Target, the Streptomyces sporulation and cell division protein SsgA: MTWTTEIHQVRTRLRFPLRATFQWSSGDPLGVEVTFHPVGGDDVTWLIGRDLLATGLRTLAGTGEVRVRPSAGPGRAGQVLLRLGTAPPYALLLVDRAGLESWLEKTWAAVPAGAEAERLDWEFFEGLLADR

Starting design, an 83-residue minibinder: MTRKEVYRDFADHALEAAKGKKTPEDRVLAAVLSAPEQAKKYGAAIDEKTSLPVVLAVLKDQGLTGYTAEEIQRRLREYFKKL

This is the structural model for those sequences.
């Protein structure tokens, strides 16, 4: 399940558009791969917990390299702020809240929070140890 | 790194940690404790929920029994609180 959208990187008081791809699989329902496509740069991929993204729609989520929260203020209504990185300067990214929420709802329809273990592709996880 | 690459590296680390111990109890503990160690490397990609299926797969591969998935999840939650 894939969602590609335009997002904005915030620098100082300026906003720069870039594309981002959100990838989720029902065989590994706990994590979302987020790939950023910067203009003139290499793609960068982050694996982010589905629950962390969902919590960040409503309140600050995350205590480490990934933090997600609702964004407020002029021109930021209806956005979610992603803060990425281990140390300043952090990458600050604005994502449409309604779009992210709608996409996450599709993932919840496929694998609800209480059914995650039932829907895992256990062959995938057992296969991680192949050739050992 | 892709999702598969992250989980594979984690699974390899947990397996080697478990193989390095002598008793079943120490091997289970080593596998569980590898998760917060890998979280230092991979950040939000590895937490108590995303660790569970990987740890369980390692324990199954090693023939380690005498625990429930709920017990392993509880231990993971406890150790992740210390990060």
């Amino acid at each position: 399940m894939t969602w590609t959208t335009e997002i904005h990187q915030v620098r100082t008081r300026l906003r720069f558009p870039l594309r981002a791809t959100f990838q989720w699989s029902s065989g590994d329902p706990l994590g979302v791969e987020v790939t950023f496509h910067p203009v003139g740069g290499d793609d960068v991929t982050w694996l982010i917990g589905r629950d962390l993204l969902a919590t960040g729609l409503r309140t600050l989520a995350g205590t480490g390299e990934v933090r997600v929260r609702p964004s407020a203020g002029p021109g930021r209504a209806g956005q979610v702020l992603l803060r990425l990185g281990t140390a300043p300067p952090y990458a600050l990214l604005l994502v449409d809240r309604a779009g992210l929420e709608s996409w996450l709802e599709k993932t919840w329809a496929a694998v609800p929070a209480g059914a995650e273990a039932e829907r895992l592709d256990w062959e995938f996880f057992e296969g991680l140890l192949a050739d050992r | 790194m892709t999702r598969k690459e992250v989980y594979r590296d984690f699974a390899d680390h947990a397996l080697e940690a478990a193989k390095g111990k002598k008793t079943p109890e120490d091997r289970v503990l080593a596998a569980v404790l590898s998760a917060p160690e890998q979280a230092k490397k991979y950040g939000a990609a590895i937490d108590e929920k995303t660790s569970l299926p990987v740890v369980l797969a390692v324990l199954k591969d090693q023939g380690l029994t005498g625990y429930t998935a709920e017990e392993i999840q509880r231990r993971l939650r406890e150790y992740f609180k210390k990060l």

The site on SsgA included a helix bearing the hydrophobic Trp122, Phe124, Phe125, Leu128 and Leu129, and a strand running from Thr45 to Gly49. Around them lay Leu30, Val66, Arg132 and several acidic residues, among them Asp28, Glu33, Asp51, Glu65 and Glu126.

All structures and binding changes here came from a computational model's assessment of each variant, and none was measured. The starting sequence, which the model could not place reliably on SsgA, served as the first working design.

## Mutant 1: K4L, E16Y, A57N

After K4L, E16Y and A57N, predicted binding to SsgA deteriorated. Two charged residues in the binder's first helix became more hydrophobic, and an alanine in its third helix became polar. Neither design had a dependable docked position, so contacts could not explain the loss. The mutations were dropped.

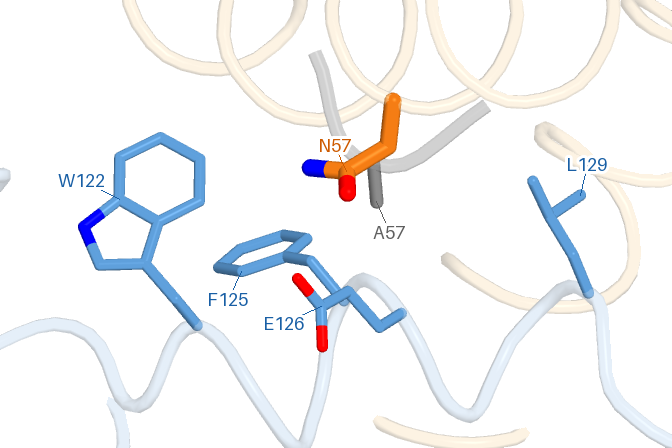
A57N with target Trp122, Phe125, Glu126 and Leu129, showing the old side chain in gray, the new one in orange and the target's residues in blue. Only one of the repeated predictions is pictured each time, with dashes for its possible hydrogen bonds; a bond that most other predictions lack is treated as absent in the text.

## Mutant 2: R8E

Next came R8E, and computed affinity worsened. The mutation reversed a charge in the binder's first helix, but the complex remained uncertain, so no particular repulsion could be blamed. Arg8 stayed.

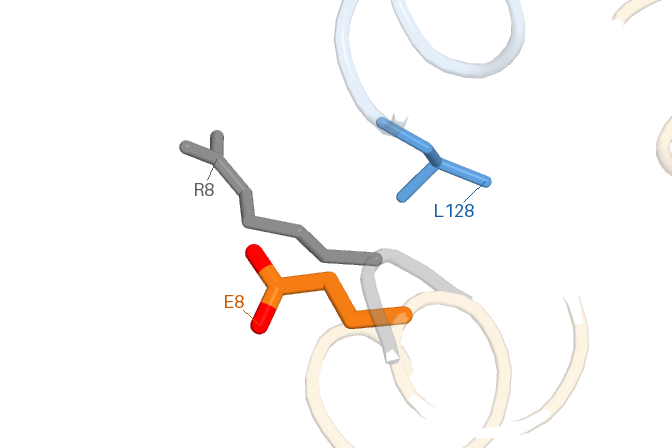
R8E with target Leu128.

## Mutant 3: E16G, A45S, A57F

With E16G, A45S and A57F in place, the binder was predicted to underperform the working design. It gained a glycine in the first helix, a hydroxyl in a loop and an aromatic ring in the third helix. Glycine tends to destabilize helices, but with three mutations and no settled binding mode, the cause stayed open. None was kept.

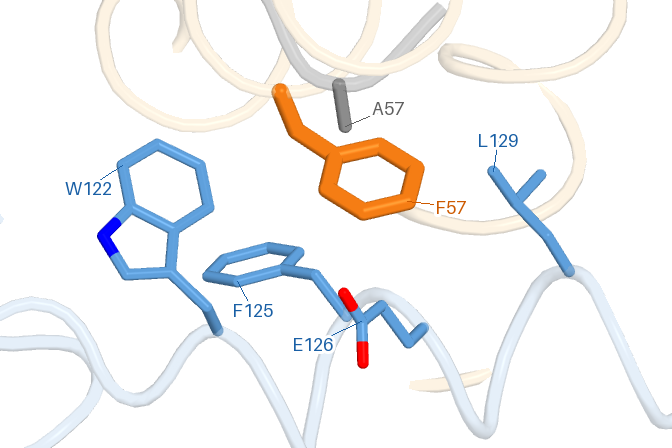
A57F with target Trp122, Phe125, Glu126 and Leu129.

## Mutant 4: L15I, E16D, V58K

Versus the working design, the combination of L15I, E16D and V58K bound worse in the model. Isoleucine and aspartate generally suit helices less well than leucine and glutamate, and the lysine put a charge at a hydrophobic position. These changes may have strained the binder's fold, though there were still no trustworthy contacts to consult. The starting sequence remained the working design.

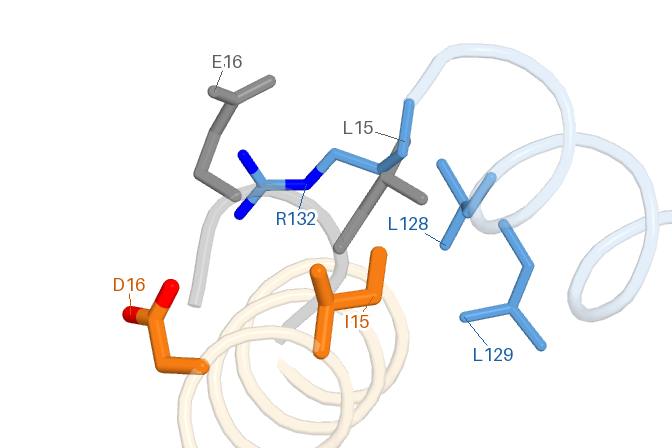
L15I and E16D with target Leu128, Leu129 and Arg132.

## Mutant 5: G43P

Given G43P, the binder was expected to bind SsgA far more strongly. It now docked in a well-defined position, with its new Pro43 against target Glu65. The neighboring binder residue, Ala44, made a backbone-to-backbone hydrogen bond with target Gly49.

The proline's own contact seemed too modest to explain so large a gain. Proline restricts the backbone where glycine frees it, so the mutation probably held the loop in a shape that fitted the target's strand. G43P entered the working design.

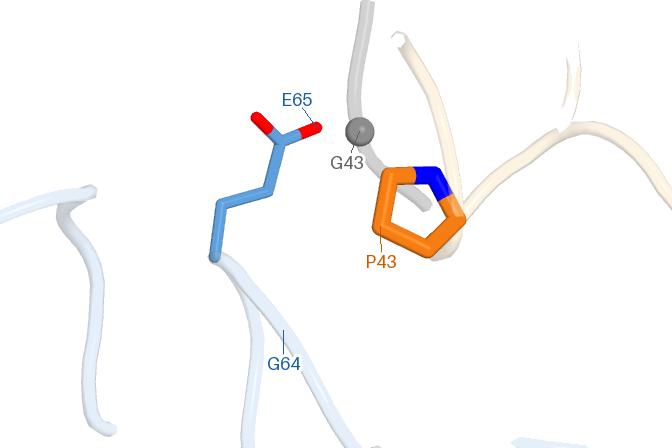
G43P with target Gly64 and Glu65.

## Mutant 6: A44G

After A44G, modelled binding deteriorated sharply. Besides bonding to target Gly49, binder Ala44 had rested against target Val66, whereas the glycine mutant could not be placed reliably. Glycine can make the same backbone bond, which pointed to the missing methyl group or added loop flexibility as the cause. Ala44 was retained.

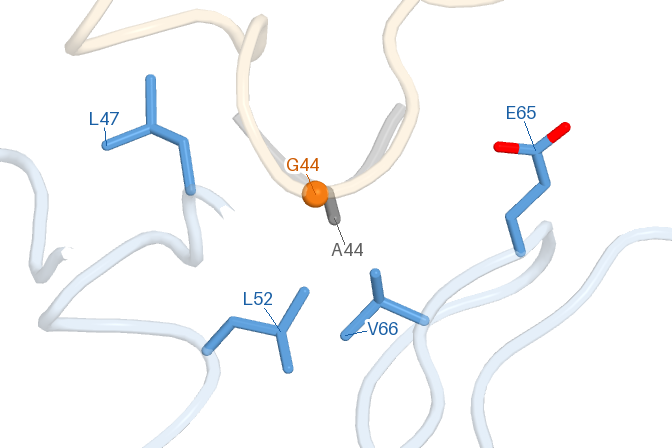
A44G with target Leu47, Leu52, Glu65 and Val66.

## Mutant 7: P53W, L56Y

P53W and L56Y were tried together, and predicted affinity fell steeply. In the binder's third helix, Pro53 had nestled against target Leu120, Trp122 and Phe125, while Leu56 also met target Trp122. With the larger aromatic residues, the docking became uncertain. This already occupied patch probably lacked room for them, although their effects could not be separated. Both were discarded.

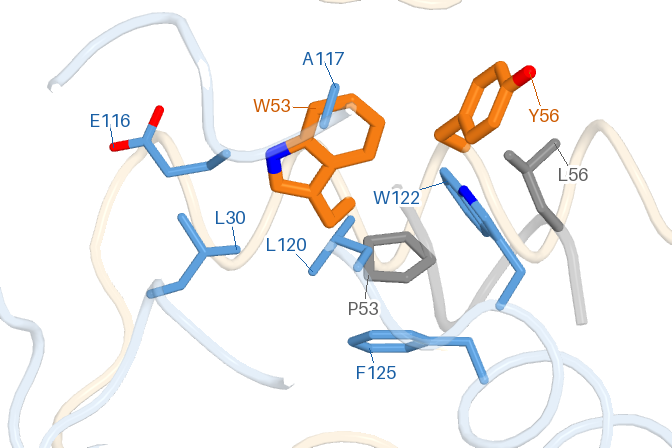
P53W and L56Y with target Leu30, Glu116, Ala117, Leu120, Trp122 and Phe125.

## Mutant 8: Y7F

With Y7F in place, the binder fell far short of the working design in predicted binding. Its Tyr7 had lain against target Asp28, Phe124, Phe125 and Leu128, and removing only the hydroxyl left no clear binding mode. A polar interaction near target Asp28 was a plausible reason, but no such hydrogen bond was identified, so the contacts did not fully explain the loss. Tyr7 stayed.

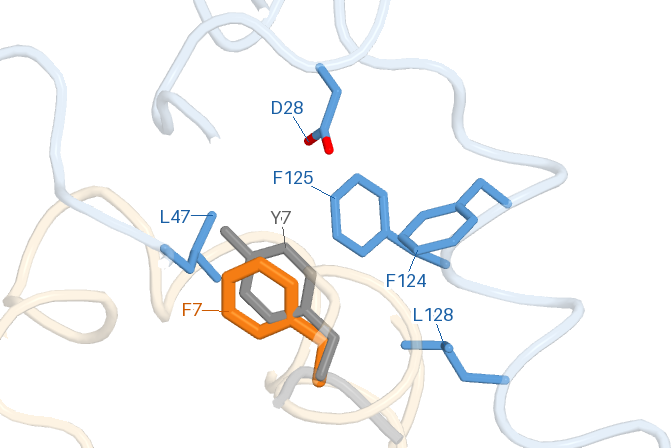
Y7F with target Asp28, Leu47, Phe124, Phe125 and Leu128.

## Mutant 9: E16Q, K49I, L56F

Against the working design, the mutant carrying E16Q, K49I and L56F was computed to bind much worse. Binder Glu16 had formed a salt bridge with target Arg132, while binder Lys49 and Leu56 had touched target Leu30 and Trp122, respectively. The mutant lost its defined placement. The neutralized charges, the branched isoleucine or the rigid phenyl ring could each have contributed, and all three mutations were dropped.

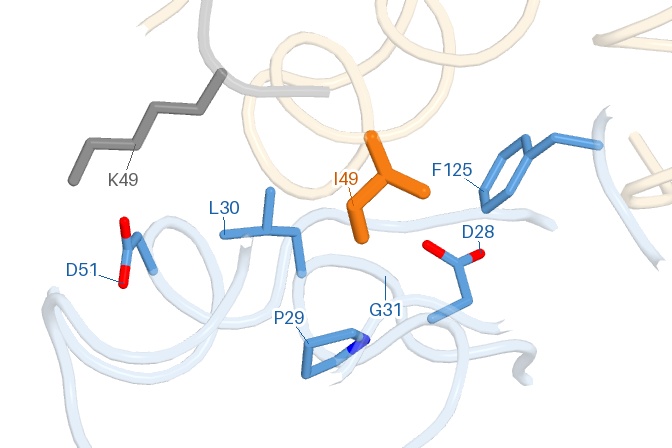
K49I, overlaid on the earlier design's pose, with target Asp28, Pro29, Leu30, Gly31, Asp51 and Phe125.

## Mutant 10: K4E, A57V

Once mutated by K4E and A57V, the binder was predicted to hold SsgA more strongly. Its Ala57 had reached only target Phe125, whereas Val57 also met Trp122 and Glu126. Binder Glu4 lay against target Phe124, as the lysine had. Elsewhere, binder Arg8 gained packing with target Leu128, while binder Ala11 and Lys60 lost theirs with target Leu129 and Glu126, respectively.

Fuller coverage of the aromatic patch by valine was a likely explanation, but neither mutation was tested alone. Asparagine and phenylalanine at binder position 57 had appeared only in losing combinations without a defined complex, so they offered no clean comparison. Both K4E and A57V were carried forward.

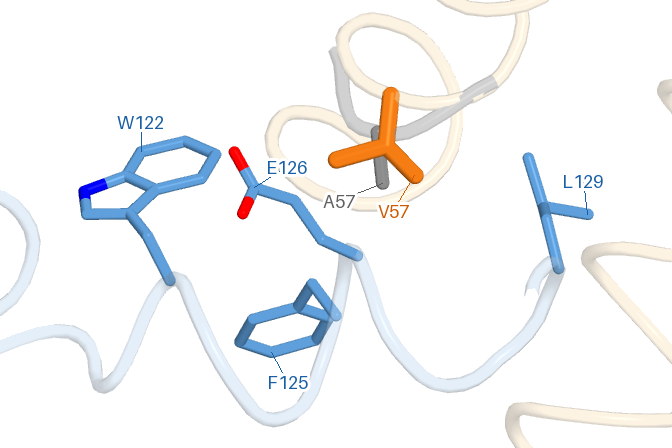
A57V with target Trp122, Phe125, Glu126 and Leu129.

## Mutant 11: R3Y

Following R3Y, computed binding deteriorated greatly. Binder Arg3 had contacted target Asp28, Glu33, Leu47 and Phe124, with a salt bridge to Asp28 and a hydrogen bond from its backbone to Glu33. The tyrosine mutant had no reliable position. Arginine apparently suited this mixed surface by offering both a long aliphatic stem and a positive tip, which tyrosine could not reproduce. Arg3 was kept.

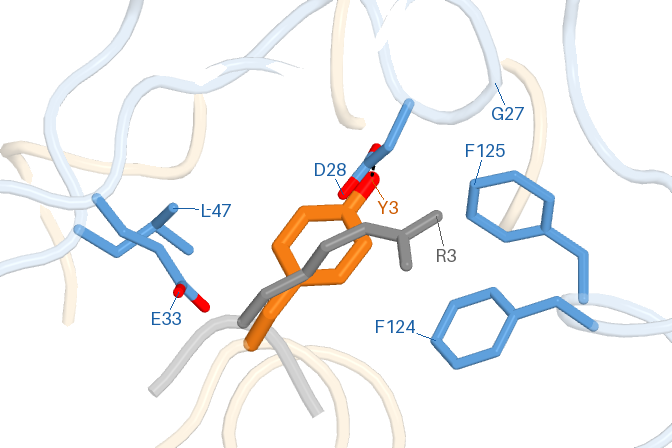
R3Y with target Gly27, Asp28, Glu33, Leu47, Phe124 and Phe125.

## Mutant 12: K49N

The next mutation was K49N, and modelled affinity worsened severely. In this working design, binder Lys49 both leaned on target Leu30 and formed a salt bridge with target Asp51. With asparagine the complex became uncertain, probably because a short, neutral side chain supplied neither the reach nor the charge. Lys49 remained.

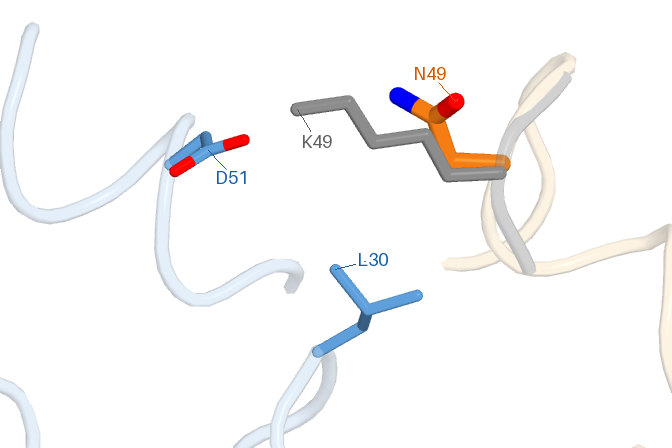
K49N with target Leu30 and Asp51.

## Mutant 13: R3I, R8K, P53A

Carrying R3I, R8K and P53A, the binder was predicted to trail the working design by a wide margin, and it no longer docked convincingly. Isoleucine removed the charge that binder Arg3 had paired with target Asp28. Binder Arg8 had hydrogen-bonded to the backbone of target Leu128 and formed a salt bridge with target Asp131, and lysine preserved its charge but not its geometry. Alanine offered less surface than binder Pro53 to target Leu120, Trp122 and Phe125.

Given the R3Y result, losing Arg3 might have been enough, but the effects were not isolated. The set was rejected.

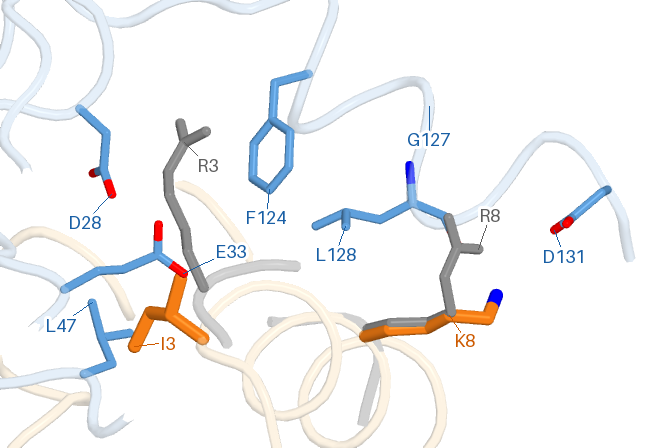
R3I and R8K, overlaid on the earlier design's pose, with target Asp28, Glu33, Leu47, Phe124, Gly127, Leu128 and Asp131.

## Mutant 14: A11I

Compared with the working design, A11I bound better in the prediction. Binder Ala11 had touched target Leu128, and Ile11 spanned both Leu128 and Leu129. The larger aliphatic side chain probably covered this leucine pair more completely.

The surrounding contacts shifted too. Binder Glu4 moved from target Phe124 to Leu128, and binder Val57 reached target Leu129. Target Leu128 lost its packing with binder Tyr7 and its backbone hydrogen bond with binder Arg8. A11I joined the working design.

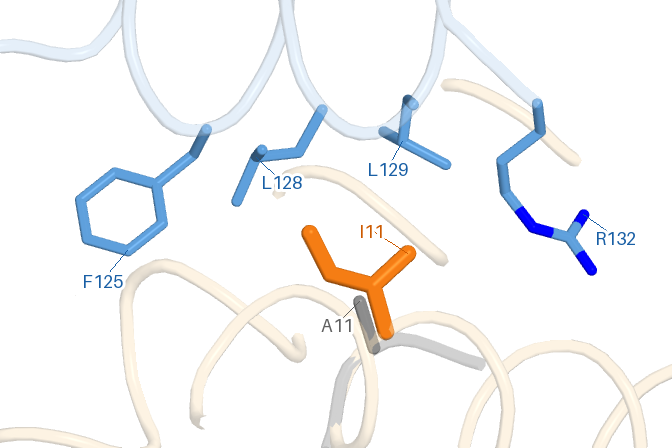
A11I with target Phe125, Leu128, Leu129 and Arg132.

## Mutant 15: R3Y, R8W, A44M

With the mutations R3Y, R8W and A44M, the binder was expected to bind far less strongly. Its placement became unreliable, as it had with R3Y alone, so the lost salt bridge to target Asp28 was a likely contributor. Methionine may also have crowded the spot where binder Ala44 met target Gly49 and Val66. Binder Arg8 by now only grazed target Leu128 and Asp131, and the effect of tryptophan there could not be separated. None was adopted.

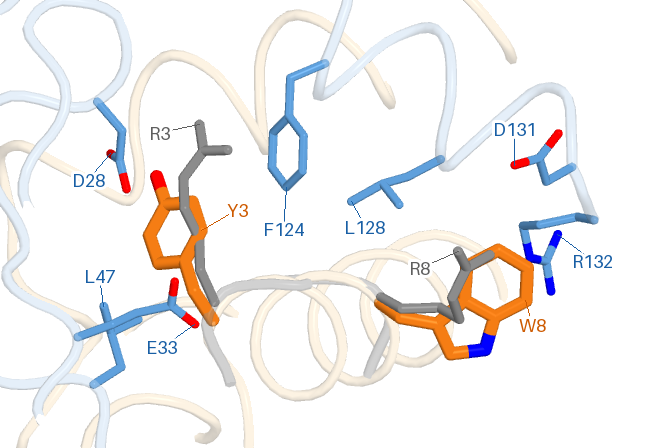
R3Y and R8W, overlaid on the earlier design's pose, with target Asp28, Glu33, Leu47, Phe124, Leu128, Asp131 and Arg132.

## Mutant 16: D47N, T50S, Y79E

After D47N, T50S and Y79E, predicted binding improved. Binder positions 47, in a loop, and 79, in the fourth helix, made no consistent contact with SsgA before or after. Binder Thr50 had rested on target Leu30, which Ser50 merely brushed. The contacts therefore did not explain the gain, which may have reflected changes in the binder's conformation or charge distribution. All three were kept.

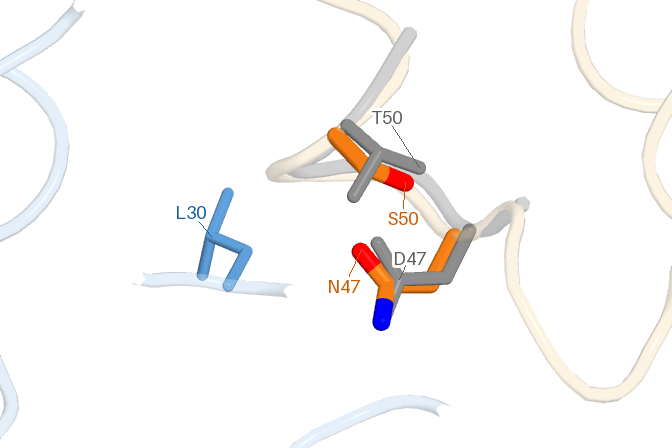
T50S and D47N with target Leu30.

## The resulting design

Mutant 16 was the best design overall. It carried K4E, A11I, G43P, D47N, T50S, A57V and Y79E, had a confidently modelled interface, and was predicted to bind far better than the start.

Its sequence: MTREEVYRDFIDHALEAAKGKKTPEDRVLAAVLSAPEQAKKYPAAINEKSSLPVVLVVLKDQGLTGYTAEEIQRRLREEFKKL

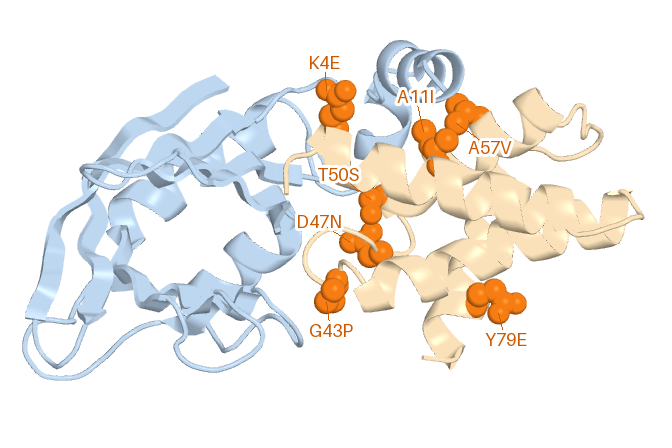
The whole final complex, with SsgA in pale blue, the binder in pale orange and the side chains that differ from the start as orange spheres.

## What the predictions favored

Along the target's strand, the predictions favored backbone pairing and a restrained binder loop. Binder Met1 made backbone hydrogen bonds with target Thr45 and Leu47, as binder Ala44 did with target Gly49. Proline at binder position 43 gave the only large gain, and glycine at either 43 or 44 fared far worse.

On the target's hydrophobic helix, they favored moderately sized nonpolar side chains: binder Ile11 over target Leu128 and Leu129, and binder Pro53, Leu56 and Val57 around target Trp122 and Phe125. Of these, only Ile11 was tested alone. Binder Tyr7, against target Phe124 and Phe125, needed its hydroxyl.

Around that core, they favored long, positive side chains facing acidic residues, above all binder Arg3 with target Asp28 and binder Lys49 with target Asp51. The final model also paired binder Lys60 with target Glu126 and binder Asp12 with target Arg132, and left binder Lys19 near the like charge of that arginine, but those three binder positions were never varied.

The changes to avoid, on these predictions, were loosening the binder's loop at 43 and 44, removing the Tyr7 hydroxyl, and replacing Arg3 or Lys49 with neutral residues. Aromatic residues at binder positions 53, 56 and 57 also appeared only in losing mutants, though always alongside other mutations.